Researcher: The target is shikimate kinase from Croceimicrobium: MKISLLGYMGSGKSSLAKLLAAHLELPLLDLDHLIEEECGQSVSELIFNRGELFFRQKEREILLDILQKPDFVLALGGGTPCYYDNMDQVNRSSISIYLERSIQDLYDVLAKDRRERPLIAHLADQDLKEFIAKHLFERREFYEKAIFKISQKQKDEEERLHSILNYLK

The starting nanobody, numbered sequentially along its chain, is: QVQLQESGGGLVQAGGSLRLSCAASGSTFGIVAMGWYRQAPGKEREFVAAISISGRTSYADSVKGRFTISRDNAKNTVYLQMNSLKPEDTAVYYCAVLGFGDEGYQYWGQGTQVTVSS

In silico complex, binder last:
Amino acid sequence: MKISLLGYMGSGKSSLAKLLAAHLELPLLDLDHLIEEECGQSVSELIFNRGELFFRQKEREILLDILQKPDFVLALGGGTPCYYDNMDQVNRSSISIYLERSIQDLYDVLAKDRRERPLIAHLADQDLKEFIAKHLFERREFYEKAIFKISQKQKDEEERLHSILNYLK
Amino acid sequence: QVQLQESGGGLVQAGGSLRLSCAASGSTFGIVAMGWYRQAPGKEREFVAAISISGRTSYADSVKGRFTISRDNAKNTVYLQMNSLKPEDTAVYYCAVLGFGDEGYQYWGQGTQVTVSS
């Protein structure tokens, strides 16, 4: 059984992938973490030092290797679905699930992590919300290619887990 | 390879002016904000100024009225006009960019030294 979770940053992909992998007794894989392990640098360092084109090519290479494995729960990067034919490859090889969140819920998650994003503390809340709204709008067409979607109306993580398990039956 | 490069630092007398610039090149998709931080020897890095993609600005209290941040969106470049400089402004000044490509990351430049002599 091969399952891929996708969504905007702050949608709970990694947390929900962990719960799902534990429940199904499947290997848990995180694409960004695997890229970092292979390259010896964080995603931000890779993008900064080698550029986004290099990162996206490396991302695709590692994604295709993962999709050949027999069993997994895979958390994709927030941008992974938006590049190349990645969503087509994901959908051919796995059951994809889009974790939809409201702009407000995404803002609340992203605004809390000021340790890694200290500039957020000095922005008007409206600037970040408007950016998230525009950025998510541009990405939605790719996320909506997922086989299943967990609606933003289901806010509780356990409820979302049970909805996924029902889809997999 | 560094994709954020500060310039315009140097030595200046108290009361003088400097203009810092920072060009963001390469992987600049989804820039939300740009800004400046500074770090004096033996001190923690501190916020100086920020400007959002919409043009809204924010300043540390210690620099309000003396420093002006601006940006050129077409060039992905941020500027810091520093007027009425004081010895306590002496620090390494770091460009910062908040970009939302894949995950929201804040990128840092290498820093440029500003030294204000009395």

Modeller: Every structure and binding outcome here is predicted, and none is measured.

Researcher: The first trial combines I31Y, S54D and G104R. Binder Ile31 grazes target Phe131, Ser54 hydrogen-bonds to target Asp127, and the Gly104 backbone bonds to target Arg117. Do these substitutions weaken binding?

Modeller: Yes, predicted binding falls sharply, and no reliable pose emerges. Charge repulsion is plausible, since the new aspartate would face target Asp127 and the new arginine target Arg117.

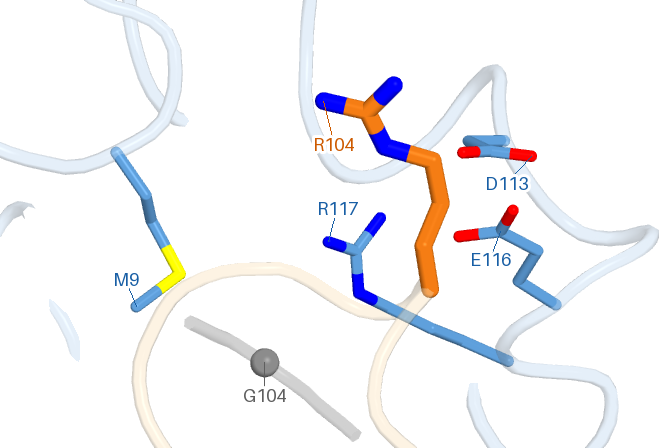
G104R overlaid on the earlier pose, with the old residue gray, the new orange, and target residues including Glu116 and Arg117 blue. In every panel, a dashed line is a polar contact in that particular model; the discussion ignores those that don't recur across predictions.

Researcher: Binder Gly35 brushes target Leu119, and Gly101 brushes target His135 and Arg139. Asp102 forms a salt bridge with target Arg56 and bonds to the target's Gly79 backbone. Does a G35D, G101L, D102Q variant outperform the incumbent, still the starting design?

Modeller: No, it is predicted to underperform badly, with no dependable placement. Losing the salt bridge may contribute, as may putting a charge beside target Leu119.

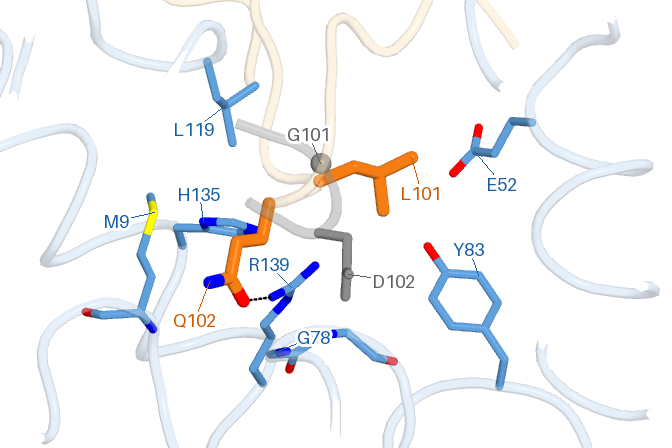
D102Q and G101L, with target Gly79, His135 and Arg139.

Researcher: Can L98Y, D102N and E103S be regarded as beneficial? Binder Leu98 rests against target Arg117, Leu119 and Ile120, while both binder acids lie near target Asp32.

Modeller: No, they look strongly detrimental in the prediction, which leaves the pose uncertain. Any relief of repulsion is perhaps outweighed by losing Asp102's salt bridge or by crowding from tyrosine.

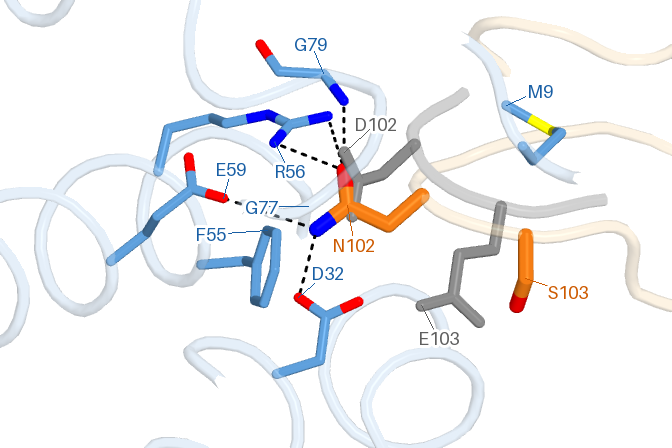
D102N and E103S, with target Asp32, Arg56 and Glu59.

Researcher: Do F29L, S52T and V97T help or hurt? Binder Phe29 has no consistent contact, Ser52 hydrogen-bonds to target Asp127, and Val97 just reaches target Leu119.

Modeller: They hurt predicted binding greatly. Without a trustworthy pose, contacts cannot explain why such modest substitutions cost so much.

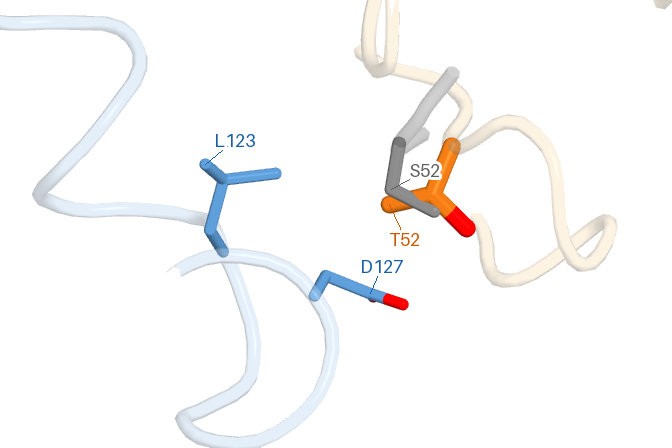
S52T, with target Leu123 and Asp127.

Researcher: What would you expect G104L to do to binding? The binder's glycine contributes a backbone hydrogen bond to target Arg117.

Modeller: I would expect it to strengthen binding, and this variant becomes the incumbent. Leu104 keeps the bond and also lies against target Arg117, while binder Phe100 gains contact with target Tyr8. Leucine probably suits the arginine's hydrocarbon stem, covering it without adding a like charge.

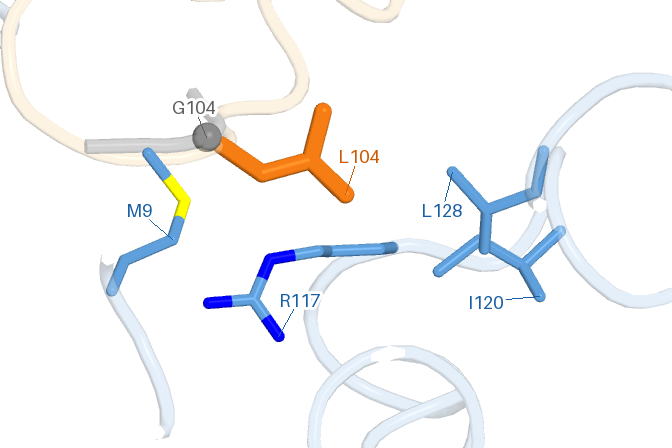
G104L, with target Met9, Arg117 and Ile120.

Researcher: Binder Ser54 bonds to target Asp127, and Tyr105 touches target Ser44. Gln106 lies along target Arg117, Pro118 and Leu119, bonding to the last one's backbone. Are S54G, Y105F and Q106D a gain, loss or wash?

Modeller: A predicted loss. Gly54 has no lasting contact, and Phe105 still touches target Ser44. Asp106 forms a salt bridge with target Arg117 but gives up Leu119, and binder Leu104 loses its backbone bond. The new charge pair may not repay those lost hydrogen bonds.

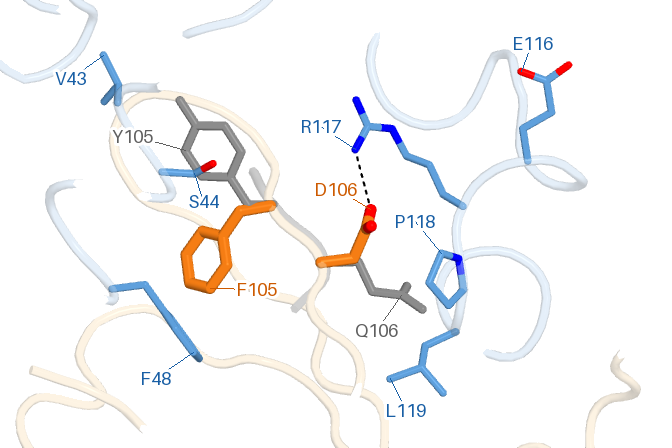
Q106D and Y105F, with target Ser44, Arg117, Pro118 and Leu119.

Researcher: Does G35R weaken binding? Binder Gly35, in CDR1, only skims target Leu119.

Modeller: Yes, severely, according to the prediction. Arg35 bonds to the backbone of target Leu119 and Ala121, but the pose shifts. Binder Ala33 loses target Leu123, and framework Tyr37 loses its packing on target Pro118 and its bond to Leu119. There is probably too little room for arginine in the original arrangement.

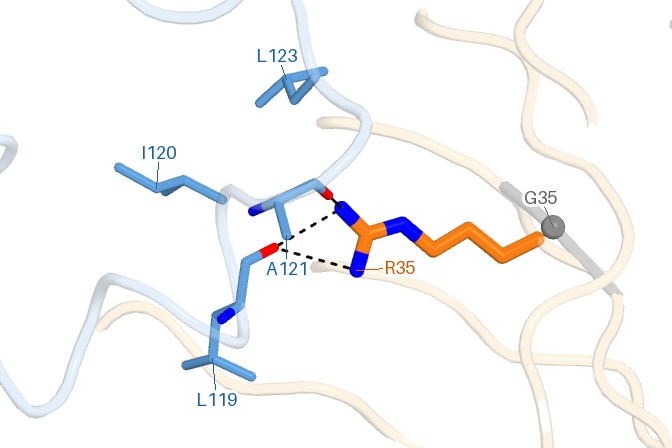
G35R, with the old binder overlaid on the new pose beside target Leu119, Ala121 and Leu123.

Researcher: Does an F29I, F100M, G101L variant outperform the incumbent? Binder Phe29 currently touches target Phe48, Phe100 meets target Tyr8, Met9, Phe131 and His135, and Gly101 grazes target Ile47 and Arg139.

Modeller: Yes, it is predicted to outperform, and all three carry forward. Ile29 merely brushes target Glu52. Met100 trades target His135 for Leu128 and Ile132, Leu101 settles against target Ile47, and binder Asp102 gains a salt bridge to target Arg139. Better hydrophobic fit is a likely reason, though no single substitution can take the credit.

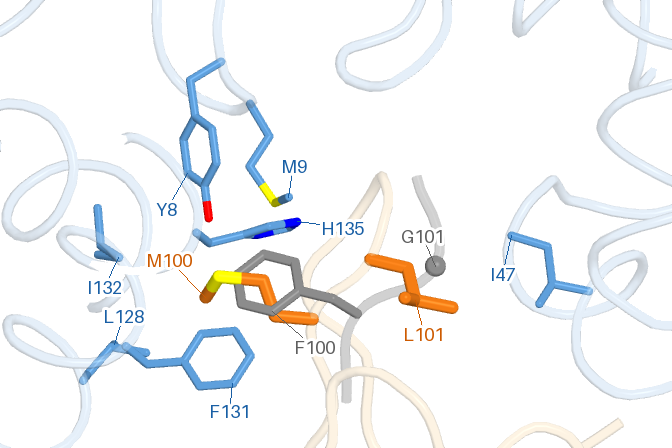
F100M and G101L, with target Ile47, Leu128, Phe131 and Ile132.

Researcher: Can S54G, S58N and Y105F be regarded as beneficial? Binder Ser54 bonds to target Asp127, Ser58 touches target His122, and Tyr105 touches target Ser44.

Modeller: Yes, they benefit modelled binding and join the incumbent. Gly54 gives up its contact, but Asn58 adds a bond to the target's His122 backbone, and Phe105 reaches target Phe48 as well as Ser44. The longer amide and the aromatic contact may both help. S54G and Y105F also accompany Q106D in the earlier loss, which casts suspicion on that aspartate.

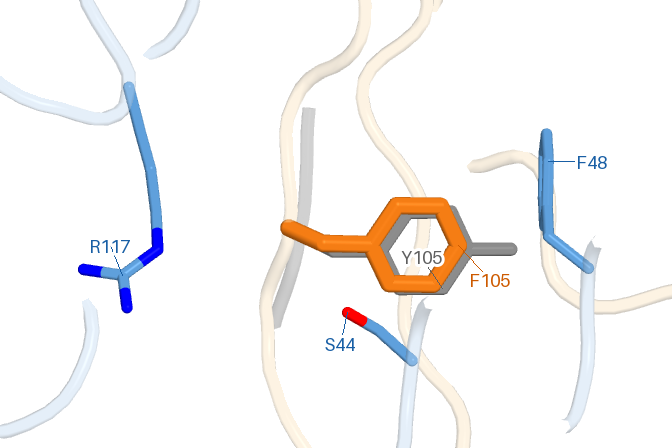
Y105F, with target Ser44, Phe48 and Arg117.

Researcher: Do G26A, L98W and D102Y help or hurt? Binder Gly26 skims target Phe48, Leu98 meets target Arg117, Leu119 and Ile120, and Asp102 now pairs with target Arg56 and Arg139.

Modeller: They hurt badly in the prediction, leaving no credible pose. Two large rings may overfill the site, and tyrosine cannot replace the salt bridges.

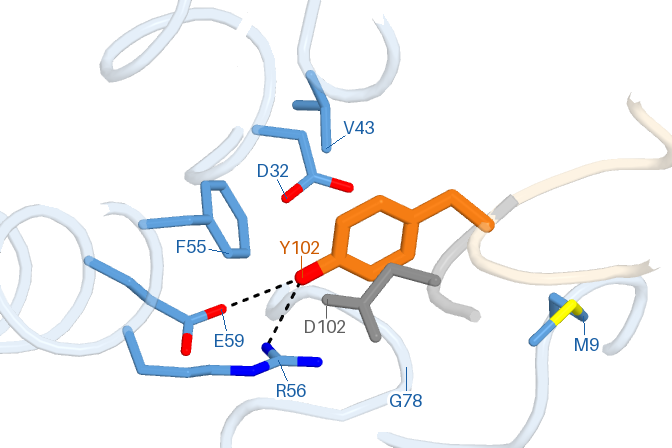
D102Y, with target Asp32, Phe55 and Arg56.

Researcher: What would you expect from D102G alone? Besides pairing with those arginines, binder Asp102 sits near the like charges of target Asp32 and Glu59.

Modeller: I would expect much weaker binding. Gly102 only grazes target Met9 and Val43, and binder Met100 loses target Leu128 and Ile132. This isolates position 102: the aspartate's salt bridges and hydrogen bond apparently outweigh the repulsion, though glycine may also loosen the loop.

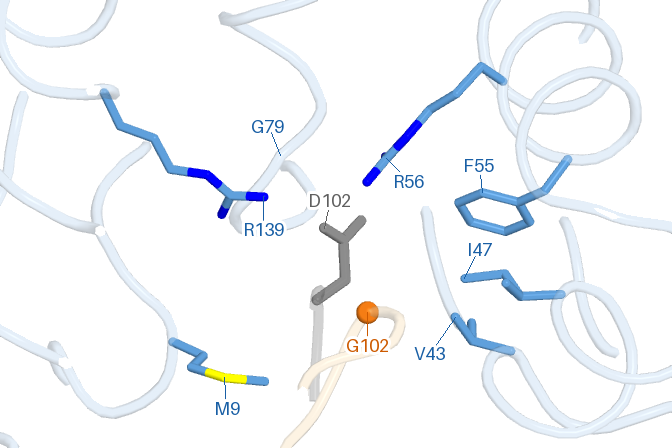
D102G, with target Arg56, Gly79 and Arg139.

Researcher: Binder Gly35 brushes target Leu119, Leu98 contacts target Arg117, Leu119 and Ile120, and Leu104 touches target Leu110 and bonds to Arg117. Are G35S, L98N and L104I a gain, loss or wash?

Modeller: A large predicted loss. Ser35 makes no stable contact, and Asn98 retains only target Leu119. Ile104 touches target Leu110, Arg117 and Leu119 but lacks the backbone bond, and binder Tyr37 loses its bonds to the target backbone. Thinner packing at 98 and the missing bonds could each contribute.

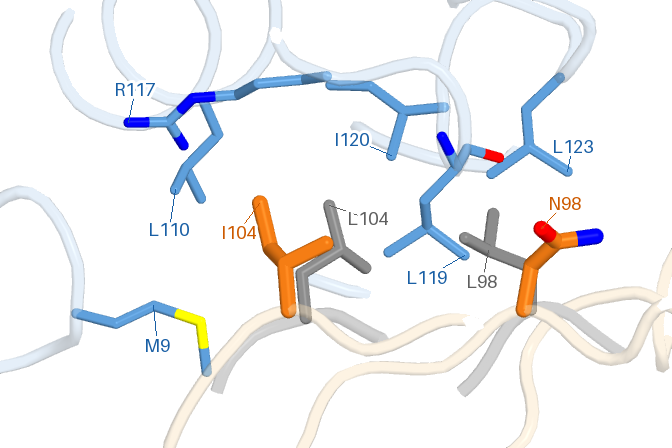
L104I and L98N, with target Leu110, Arg117, Leu119 and Ile120.

Researcher: Do V32Y, A33K and Y107H weaken binding? Binder Val32 touches target Phe131, and Ala33 touches target Leu123. Tyr107 lies against target Phe48 and bonds to target Ser44 and the Glu45 backbone.

Modeller: Yes, computed binding drops steeply, with no convincing pose. Bulk and charge may fit poorly at the small hydrophobic contacts, and histidine may fall short of tyrosine's partners.

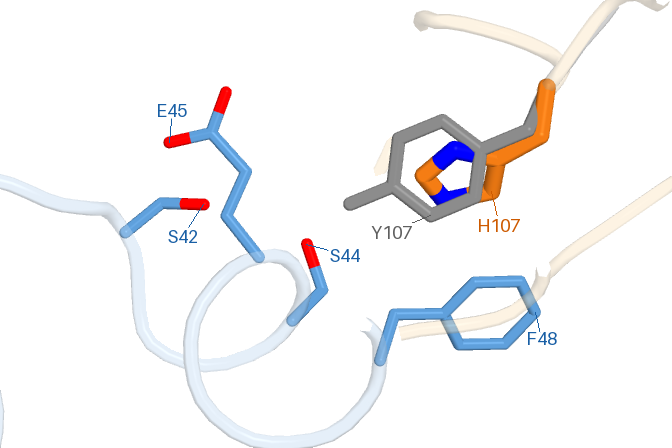
Y107H overlaid on the earlier pose, with target Ser44, Glu45 and Phe48.

Researcher: Does an S52H, M100A, L101V variant outperform the incumbent? Binder Ser52 bonds to target Asp127, Met100 fills the hydrophobic patch around target Phe131, and Leu101 meets target Ile47.

Modeller: No, it is predicted to fall far short, and its placement is unresolved. Shortening both CDR3 side chains probably sacrifices packing, while histidine may crowd target Asp127.

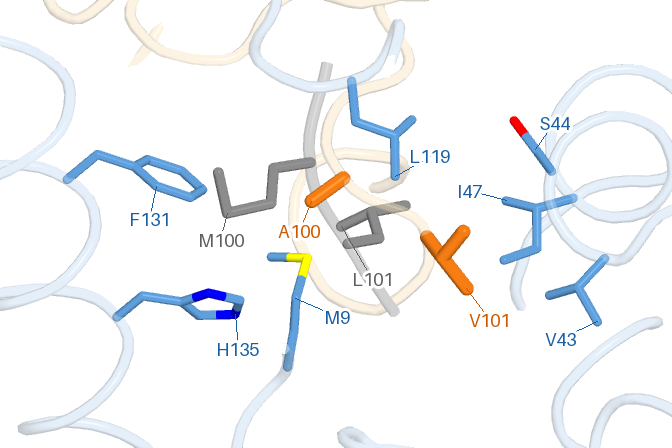
M100A and L101V, with target Met9, Ile47 and Phe131.

Researcher: Can L101Y, E103V and Q106Y be regarded as beneficial? Binder Leu101 touches target Ile47, Glu103 hydrogen-bonds to target Ser44, and Gln106 bonds to the target's Leu119 backbone.

Modeller: No, they are highly detrimental to predicted binding. Tyr101 leaves target Ile47 and bonds to target Glu52 and Tyr83. Val103 and Tyr106 still touch the target but lack their predecessors' hydrogen bonds, and binder Leu104 loses its hold on target Arg117. The new bonds seemingly cannot offset that disruption along CDR3.

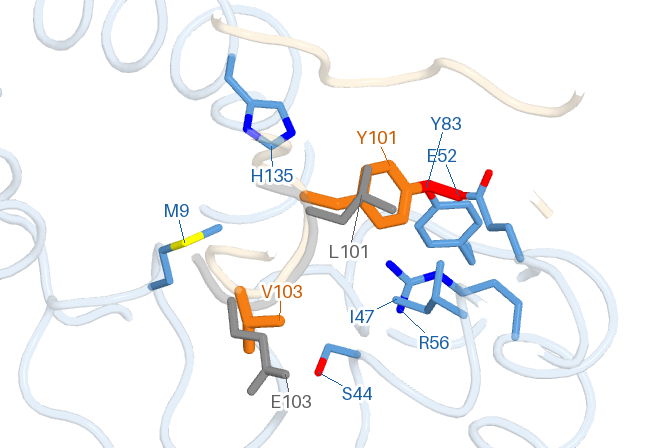
L101Y and E103V, with target Ser44, Ile47, Glu52 and Tyr83.

Researcher: Which design is best overall?

Modeller: The one carrying F29I, S54G, S58N, F100M, G101L, G104L and Y105F, predicted to bind far better than the start: QVQLQESGGGLVQAGGSLRLSCAASGSTIGIVAMGWYRQAPGKEREFVAAISIGGRTNYADSVKGRFTISRDNAKNTVYLQMNSLKPEDTAVYYCAVLGMLDELFQYWGQGTQVTVSS

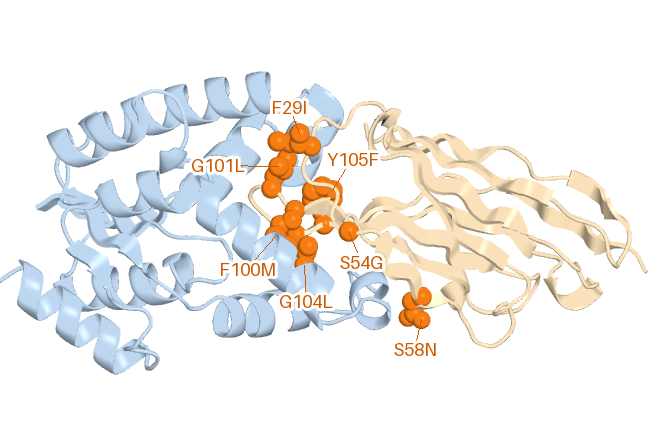
The final complex, with the target pale blue, the binder pale orange and the substituted side chains as orange spheres.

Researcher: What does this target want from a binder?

Modeller: The predictions favor a CDR3 with an aspartate set among hydrophobic side chains. Single substitutions support Asp102, which pairs with target Arg56 and Arg139, and Leu104 against target Arg117. Combined trials suggest medium-sized nonpolar residues elsewhere: Leu98 on target Leu119 and Ile120, Met100 in the patch around target Phe131, and Leu101 on target Ile47.

Around these, the favored design sets aromatic Phe105 and Tyr107 against target Phe48. Its hydrogen bonds run from Glu103 and Tyr107 to target Ser44, from Ser52 to target Asp127, and from Tyr37, Asn58 and Gln106 to the target backbone between Pro118 and His122.

The predictions argue against removing binder Asp102 or placing arginine at 35. Less certainly, they disfavor aromatic or polar replacements at 98, arginine at 104, and replacing Gln106. New polar contacts tend not to pay when they displace existing packing and backbone bonds.